Review of a minibinder against a Bacillaceae tail assembly chaperone

The target was a tail assembly chaperone from Bacillaceae, or possibly one domain of it. The site was a mostly helical surface of nonpolar side chains mixed with polar and charged ones.

Target sequence: MTKLEKMPMFEVQGNEYELQINFKSVKYLNSLYDGGALQLLGKVITGDLDTFVHIAHAALFHTEKNFALKTIESEIEKQFMEGKLDLNFVMNTANDIISNSFFYKQTMEKMLSTDPRLKAQLDLLLK

Starting binder, 87 residues: SSSSSLSPAERRRIRRVLKTALNRVILAILEAEQKGDDRLAQAIYRAMSSDDDEAGIRAVERSSGDEELVREAVEAIREAKRAIRAA

The two are predicted to dock like this:
């Protein structure tokens, strides 16, 4: 589990920022889609680029930089054109955002706490 | 430690696959809980701990009438179990 706590980074206008989901992020994502933030997170881990734009945008709210959505969209498009980003990056970044989220850790911990065998298997496989 | 027969590159790939599958399972549990479908959420937890994959999956399928979420949960459980066994 500790090896999975690497925080995903994303470059905007020449600076690198951590991508983190907070309550403001969740409220924003819930307002965009009837299925809510959880369904958007499910879509992005399959490589949905439109969803990734919104996830990355929301994940930057904690920086207090107030990047516009179109700024993030343009940055993503630019980095794809330059070969700095690809679909594997999108999916891996999305997975890291999810696995480091406040709502993920509690549910994962609950699942592992009720099944010591599963916990032992995952500790072995993911360390 | 992990399996000693796997190359570093293979271990990284298996970790990514497993991480994605676990994320899908966690998201399915959270969605079930958000909808108040406690029977489905519990069935998913039990399927993940079950030694009998198909029995666990059948229990998930019987736990809820939310066909779309059940399908998503079953696919996530199968993927997670398959990834665990591949390691």
């Amino acid at each position: 589990m500790t090896k999975l706590e690497k925080m995903p980074m994303f470059e905007v206008q020449g600076n690198e920022y951590e991508l983190q989901i907070n309550f403001k992020s969740v409220k924003y994502l819930n307002s965009l889609y009837d299925g809510g933030a959880l369904q958007l997170l499910g879509k992005v881990i399959t490589g949905d680029l439109d969803t990734f734009v919104h996830i990355a945008h929301a994940a930057l709210f904690h920086t207090e930089k107030n990047f516009a959505l179109k700024t993030i969209e343009s940055e993503i498009e630019k980095q794809f054109m330059e070969g700095k980003l690809d679909l594997n990056f999108v999916m891996n970044t999305a997975n890291d955002i999810i696995s480091n989220s406040f709502f993920y850790k509690q549910t994962m911990e609950k699942m592992l706490s009720t099944d010591p065998r599963l916990k032992a298997q995952l500790d072995l496989l993911l360390k | 430690s992990s399996s000693s027969s796997l190359s570093p590159a293979e271990r990284r790939r298996i970790r990514r696959v497993l991480k994605t599958a676990l994320n899908r399972v966690i998201l399915a549990i959270l969605e079930a809980e958000q909808k108040g479908d406690d029977r489905l959420a519990q069935a998913i937890y039990r399927a993940m701990s079950s030694d009998d994959d198909e029995a666990g999956i059948r229990a998930v399928e019987r736990s809820s009438g939310d066909e779309e979420l059940v399908r998503e949960a079953v696919e996530a459980i199968r993927e997670a179990k398959r990834a665990i066994r591949a390691a």

All structures were predicted, and each effect reflects a computed assessment of the interface rather than a measurement. The binder initially met the target mainly through helix 1, with further contacts from helices 2 and 4. Each candidate was made from, and compared with, the working design, meaning the best so far. All edits were to the binder.

E33H, in helix 1, was predicted to leave binding essentially unchanged. The glutamate had only grazed target K110, and histidine found no steady partner, so the edit was not kept.

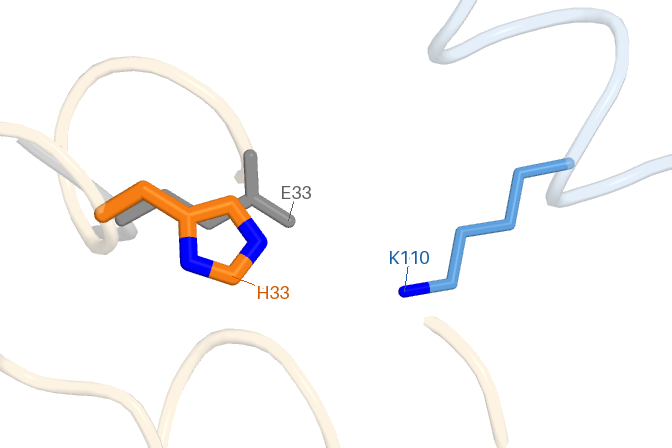
E33H beside target K110, with the old side chain gray, the new one orange and the target blue. Here and below, any dashes link polar atoms that lie close in one sampled model; the text counts only contacts that most of the models share.

R15V+L18Y+I26M, all in helix 1, was predicted to impair binding and was dropped. V15 lay against target L125, giving up the arginine's contact with L126 and its hydrogen bond to the K127 backbone. Y18 also lost target L126, while M26 kept the isoleucine's partners. Binder I84 came away from target L122 and L125. A looser hold on the target's C-terminal end may explain the result, though no single edit can be blamed.

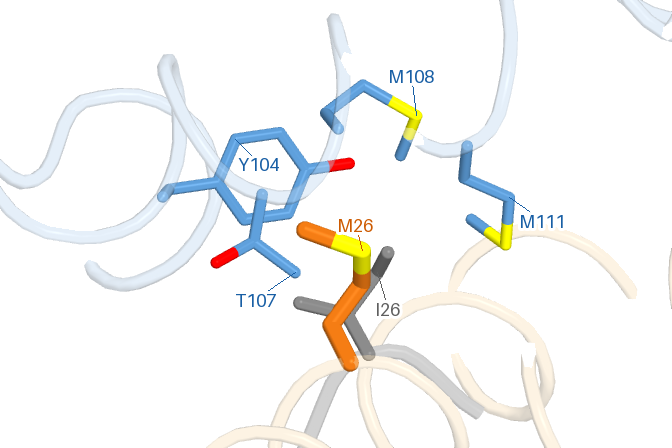
I26M among target Y104, T107, M108 and M111.

The calculation also disfavored R15D+K19R+I29L. Binder K19 had touched target L4 and N95, formed a salt bridge with D96 and hydrogen-bonded to S99, whereas R19 rested on target L126. D15 lost the bond to the target K127 backbone, and binder N23 lost its bond to the N95 backbone. L29 stayed on target T107. The lost polar contacts were a plausible cost of the combination.

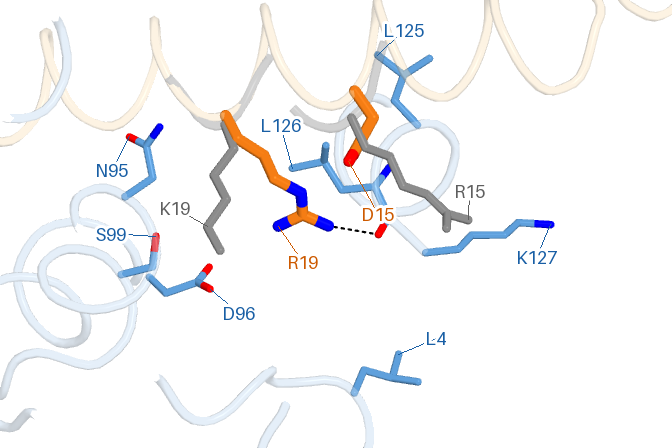
K19R and R15D with target N95, D96, S99, L126 and K127.

L27V, in helix 1, brought a predicted loss. Leucine had reached target L41 and I98, but the shorter valine only brushed L38 and G42, suggesting that reach mattered here. The hydrogen bond from binder E31 to target Q39 also disappeared. Leucine was retained.

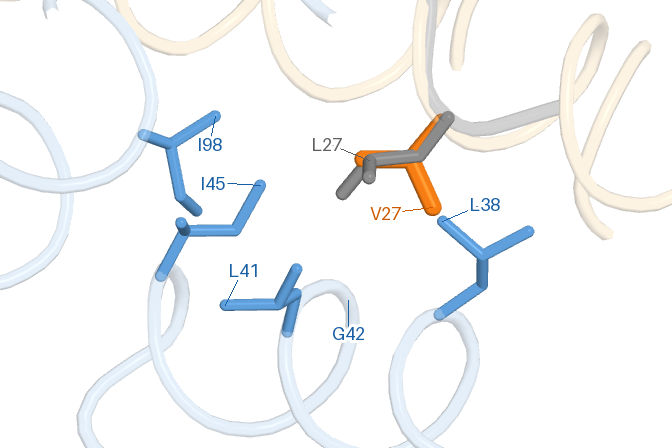
L27V near target L38, L41, G42 and I98.

For Y45L, in helix 2, the predicted effect was neutral, and tyrosine stayed. Leucine met the same target residues, K110 and M111, so the aromatic ring seemed dispensable. Elsewhere, binder E33 gained a salt bridge to target K110, while binder R15 lost its hydrogen bond.

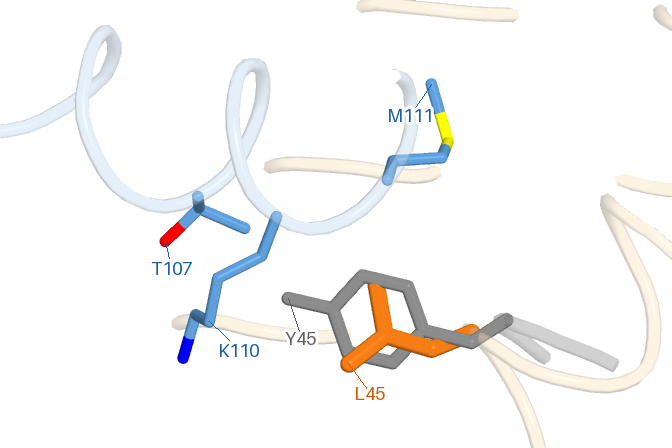
Y45L beside target T107, K110 and M111.

R16L, in helix 1, was predicted to improve binding and entered the working design. Arginine had scarcely reached target N92, while leucine settled against both M91 and N92. Binder T20 also gained contact with target I45. The added nonpolar packing may have supplied the benefit.

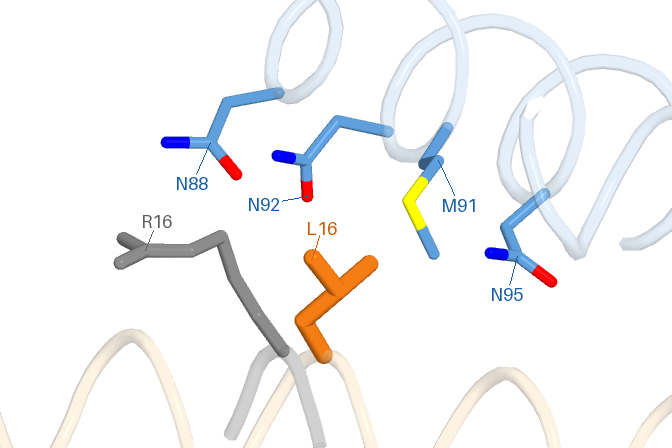
R16L with target N88, M91, N92 and N95.

N23V, in the same helix, gave a predicted gain and was carried forward. Asparagine had hydrogen-bonded to target N95 and Y104 while touching I98. Valine gave up those bonds and nestled against target I45, I98 and Y104. A buried amide must repay the cost of shedding water, so a compact nonpolar group probably suited this largely hydrophobic spot better.

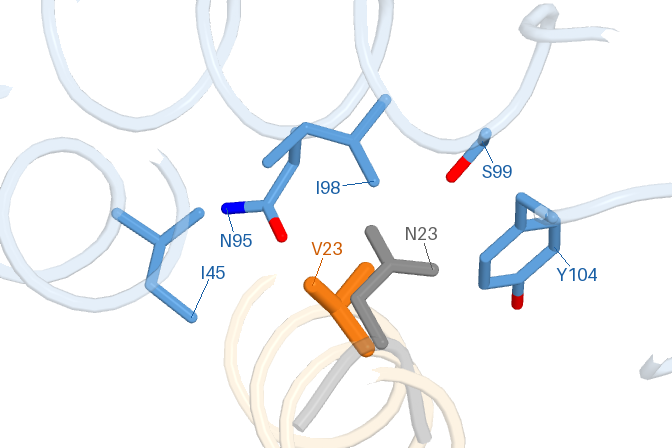
N23V among target I45, N95, I98 and Y104.

L18I+I29G+Y45E was predicted to diminish binding severely. Binder L18 had rested on target L122, L125 and L126, binder I29 on T107, and binder Y45 on K110 and M111. The edited binder could not be placed reliably, so its contacts were unknown. Altered branching, a helix-weakening glycine and a charge beside methionine were all possible causes.

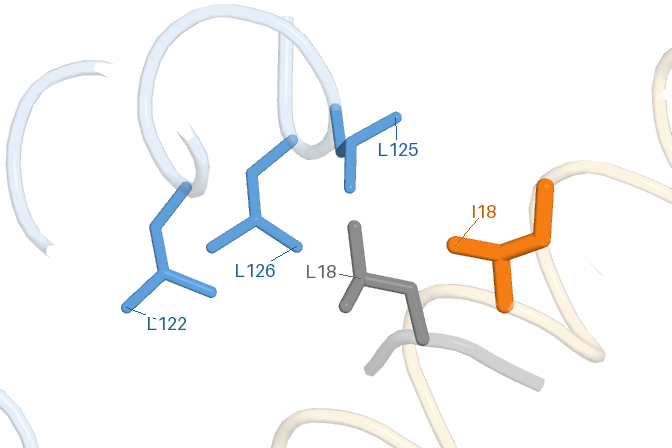
L18I with target L122, L125 and L126.

L27V, now in a design carrying L16 and V23, again had a negative predicted effect. The side chain traded target L41 for L38. Seeing this in both backgrounds strengthened the inference that position 27 needed to reach target L41.

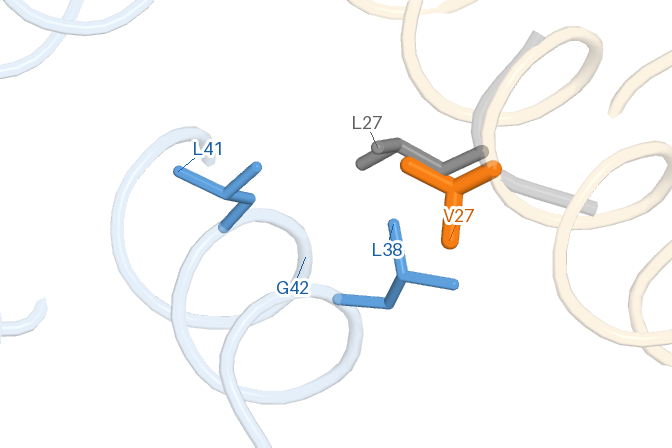
L27V beside target L38, L41 and G42.

L16Y+E33Y+M48V produced a large predicted loss. Y16 kept target N92 but lost M91, and Y33 had no lasting partner. In helix 2, V48 lost the methionine's contact with target M111 and only skimmed L118. Binder I29 and L30 also left target T107 and F103, respectively. The cost may have come from this scattered disruption of packing.

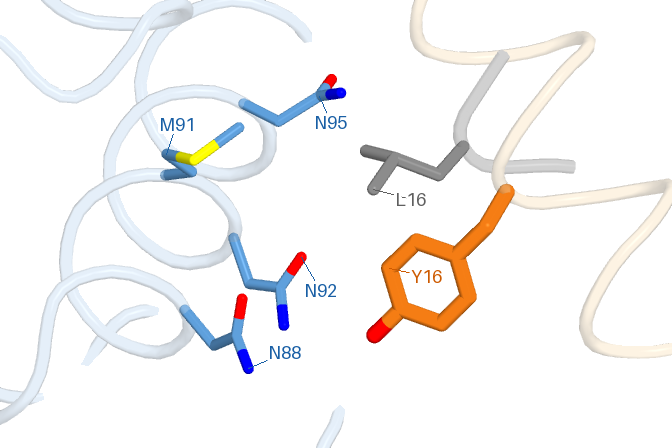
L16Y near target N88, M91, N92 and N95.

S4L, in the binder's N-terminal loop, made no appreciable difference to predicted binding. Neither side chain engaged the target steadily, and serine remained.

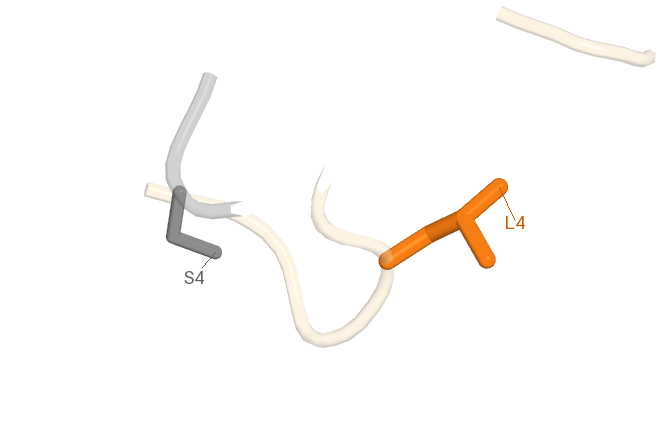
S4L, with the old binder laid onto the new pose and no target residue close enough to draw.

The calculation was likewise indifferent to S3F, which was not adopted. Serine had no steady contact, while phenylalanine reached target L125. A contact from a presumably flexible tail may have been worth little.

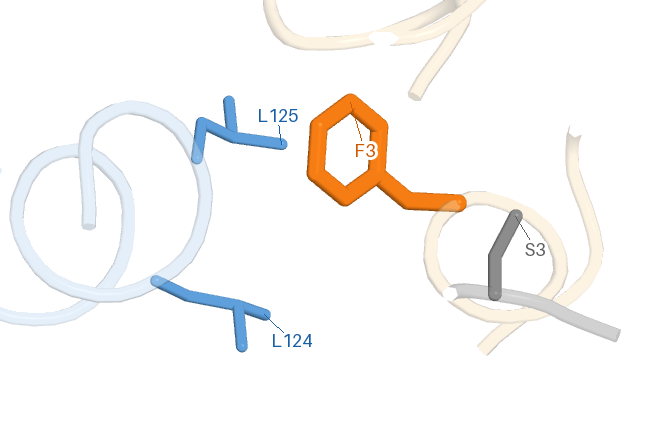
S3F near target L124 and L125, with the old binder laid onto the new pose.

L16R+T20S+A76G was predicted to boost binding and became the working design. The restored R16 touched target N92 but not M91. S20 lost the threonine's packing against target I45 and its hydrogen bond to N95, and position 76, in helix 4, had no steady target contact before or after. Nearby, however, binder K19 gained packing with target S99, V23 with target N95, and L27 with target I98. Helix 1 may have seated more snugly, but the responsible edit was not isolated, and the result did not show that arginine itself beat leucine.

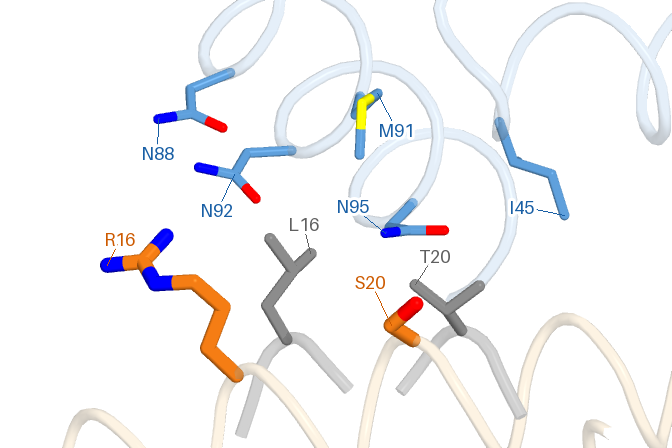
L16R and T20S with target I45, M91, N92 and N95.

R11Q, early in helix 1, left predicted binding about level and was set aside. Arginine had only glanced against target L124, and glutamine made no steady contact, consistent with a peripheral position.

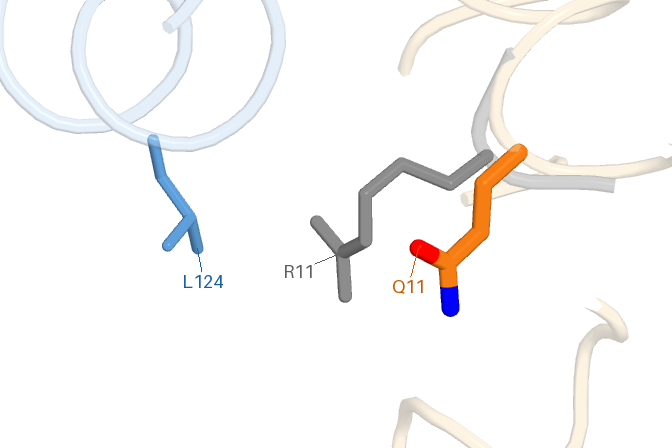
R11Q near target L124.

V23Y was strongly disfavored by the calculation. Tyrosine kept target I98 and Y104 and reached L41, but lost I45 and N95. Binder L27 shifted off target I98 and onto L38, and binder K19 lost its packing with target S99. The ring was probably too bulky for a space that suited valine, displacing its neighbors.

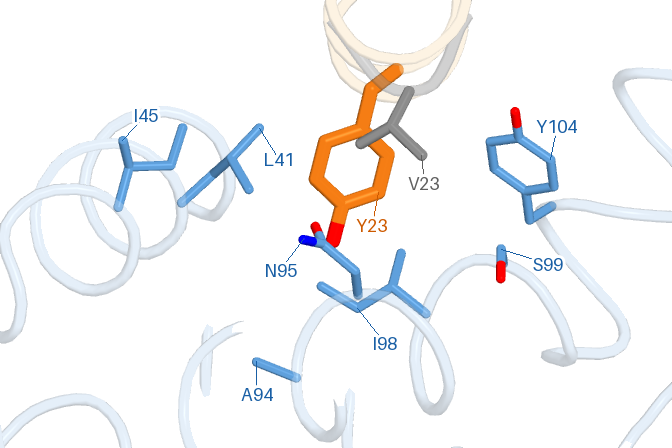
V23Y among target L41, I45, N95, I98 and Y104.

K19R, this time alone, had little predicted effect, and lysine stayed. Arginine preserved the contact with target S99 but not the salt bridge to D96, suggesting that the bridge was not essential in this background.

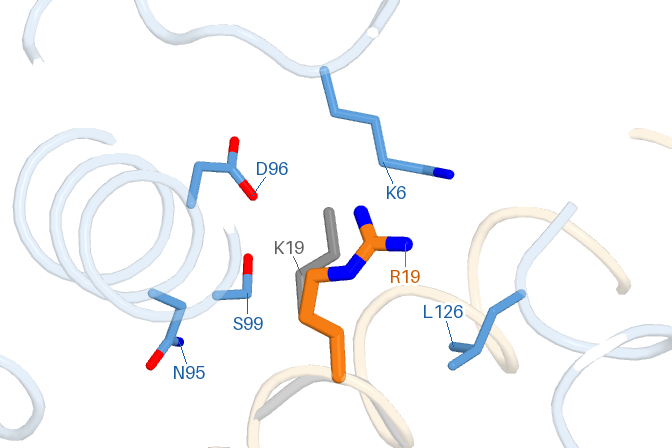
K19R with target N95, D96, S99 and L126.

E31D, in helix 1, brought neither a predicted gain nor a loss and was not kept. Glutamate had lightly touched target L38 and Q39, and the shorter aspartate still brushed L38, so there was apparently little to lose.

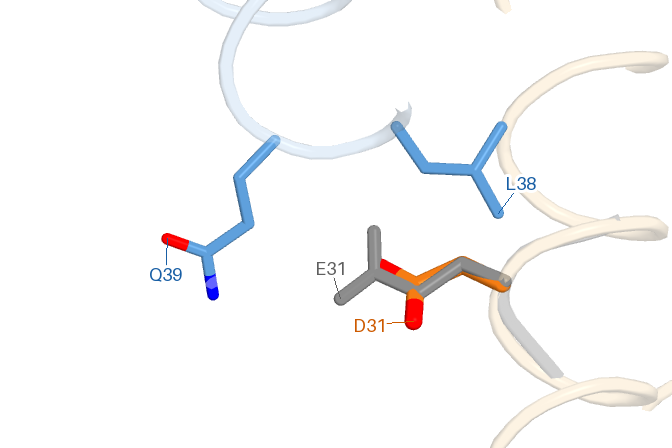
E31D beside target L38 and Q39.

E33D was neutral in the calculation too, leaving the working design as it was. Glutamate by then formed a salt bridge with target K110, whereas aspartate had no stable partner. That ion pair probably contributed little, as is common where water competes for the charges.

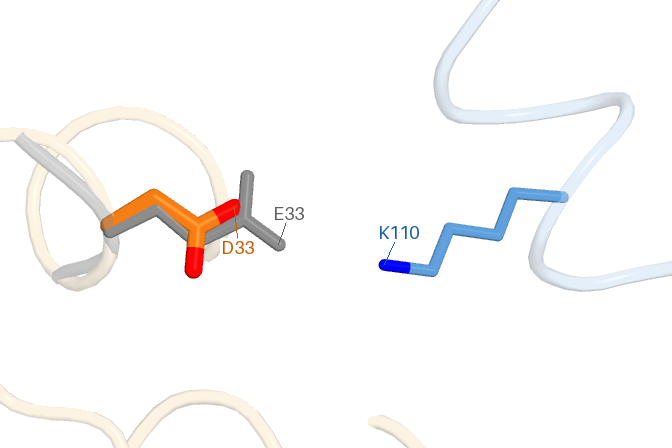
E33D near target K110.

The best design overall carried T20S+N23V+A76G, with position 16 back at its original arginine. Its predicted binding was far better than that of the starting binder, and its interface was modelled with confidence.

Final sequence: SSSSSLSPAERRRIRRVLKSALVRVILAILEAEQKGDDRLAQAIYRAMSSDDDEAGIRAVERSSGDEELVREAVEGIREAKRAIRAA

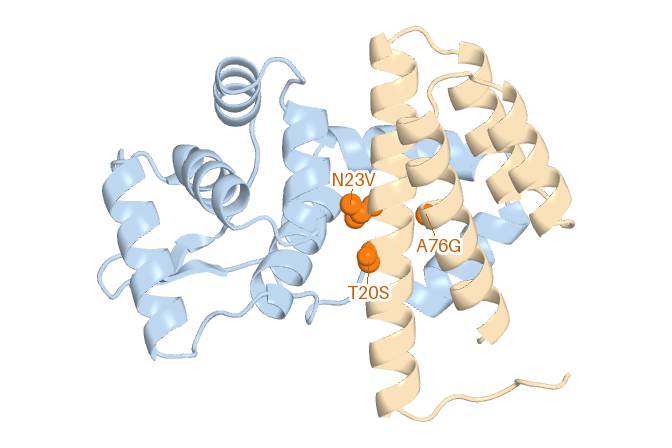
The final complex, with the target pale blue, the binder pale orange and the side chains that differ from the start as orange spheres.

The predictions favored a continuous nonpolar face on binder helix 1. L18 and L22 together covered target M108, L122, L125 and L126; I26 and I29 lay around target Y104, T107 and M108; and L30 met target L38 and F103. The clearest preferences were at binder position 23, where compact, nonpolar valine outperformed asparagine and tyrosine, and at position 27, where leucine reached target L41 and valine did not. Binder Y45, M48 and I84 extended the packing, with leucine tolerated at 45, while binder R15 bonded to the target K127 backbone. Support for retaining binder R15, L18, I26, I29 and M48 came only from contacts and combined edits, and S20 and G76 were favored only as a set with R16.

The calculation argued against bulk at binder position 23, shortening at 27, and combinations that disturbed several packing positions at once. It showed little response to added hydrophobic residues in the binder's N-terminal loop, or to losing the salt bridge with either target D96 or K110.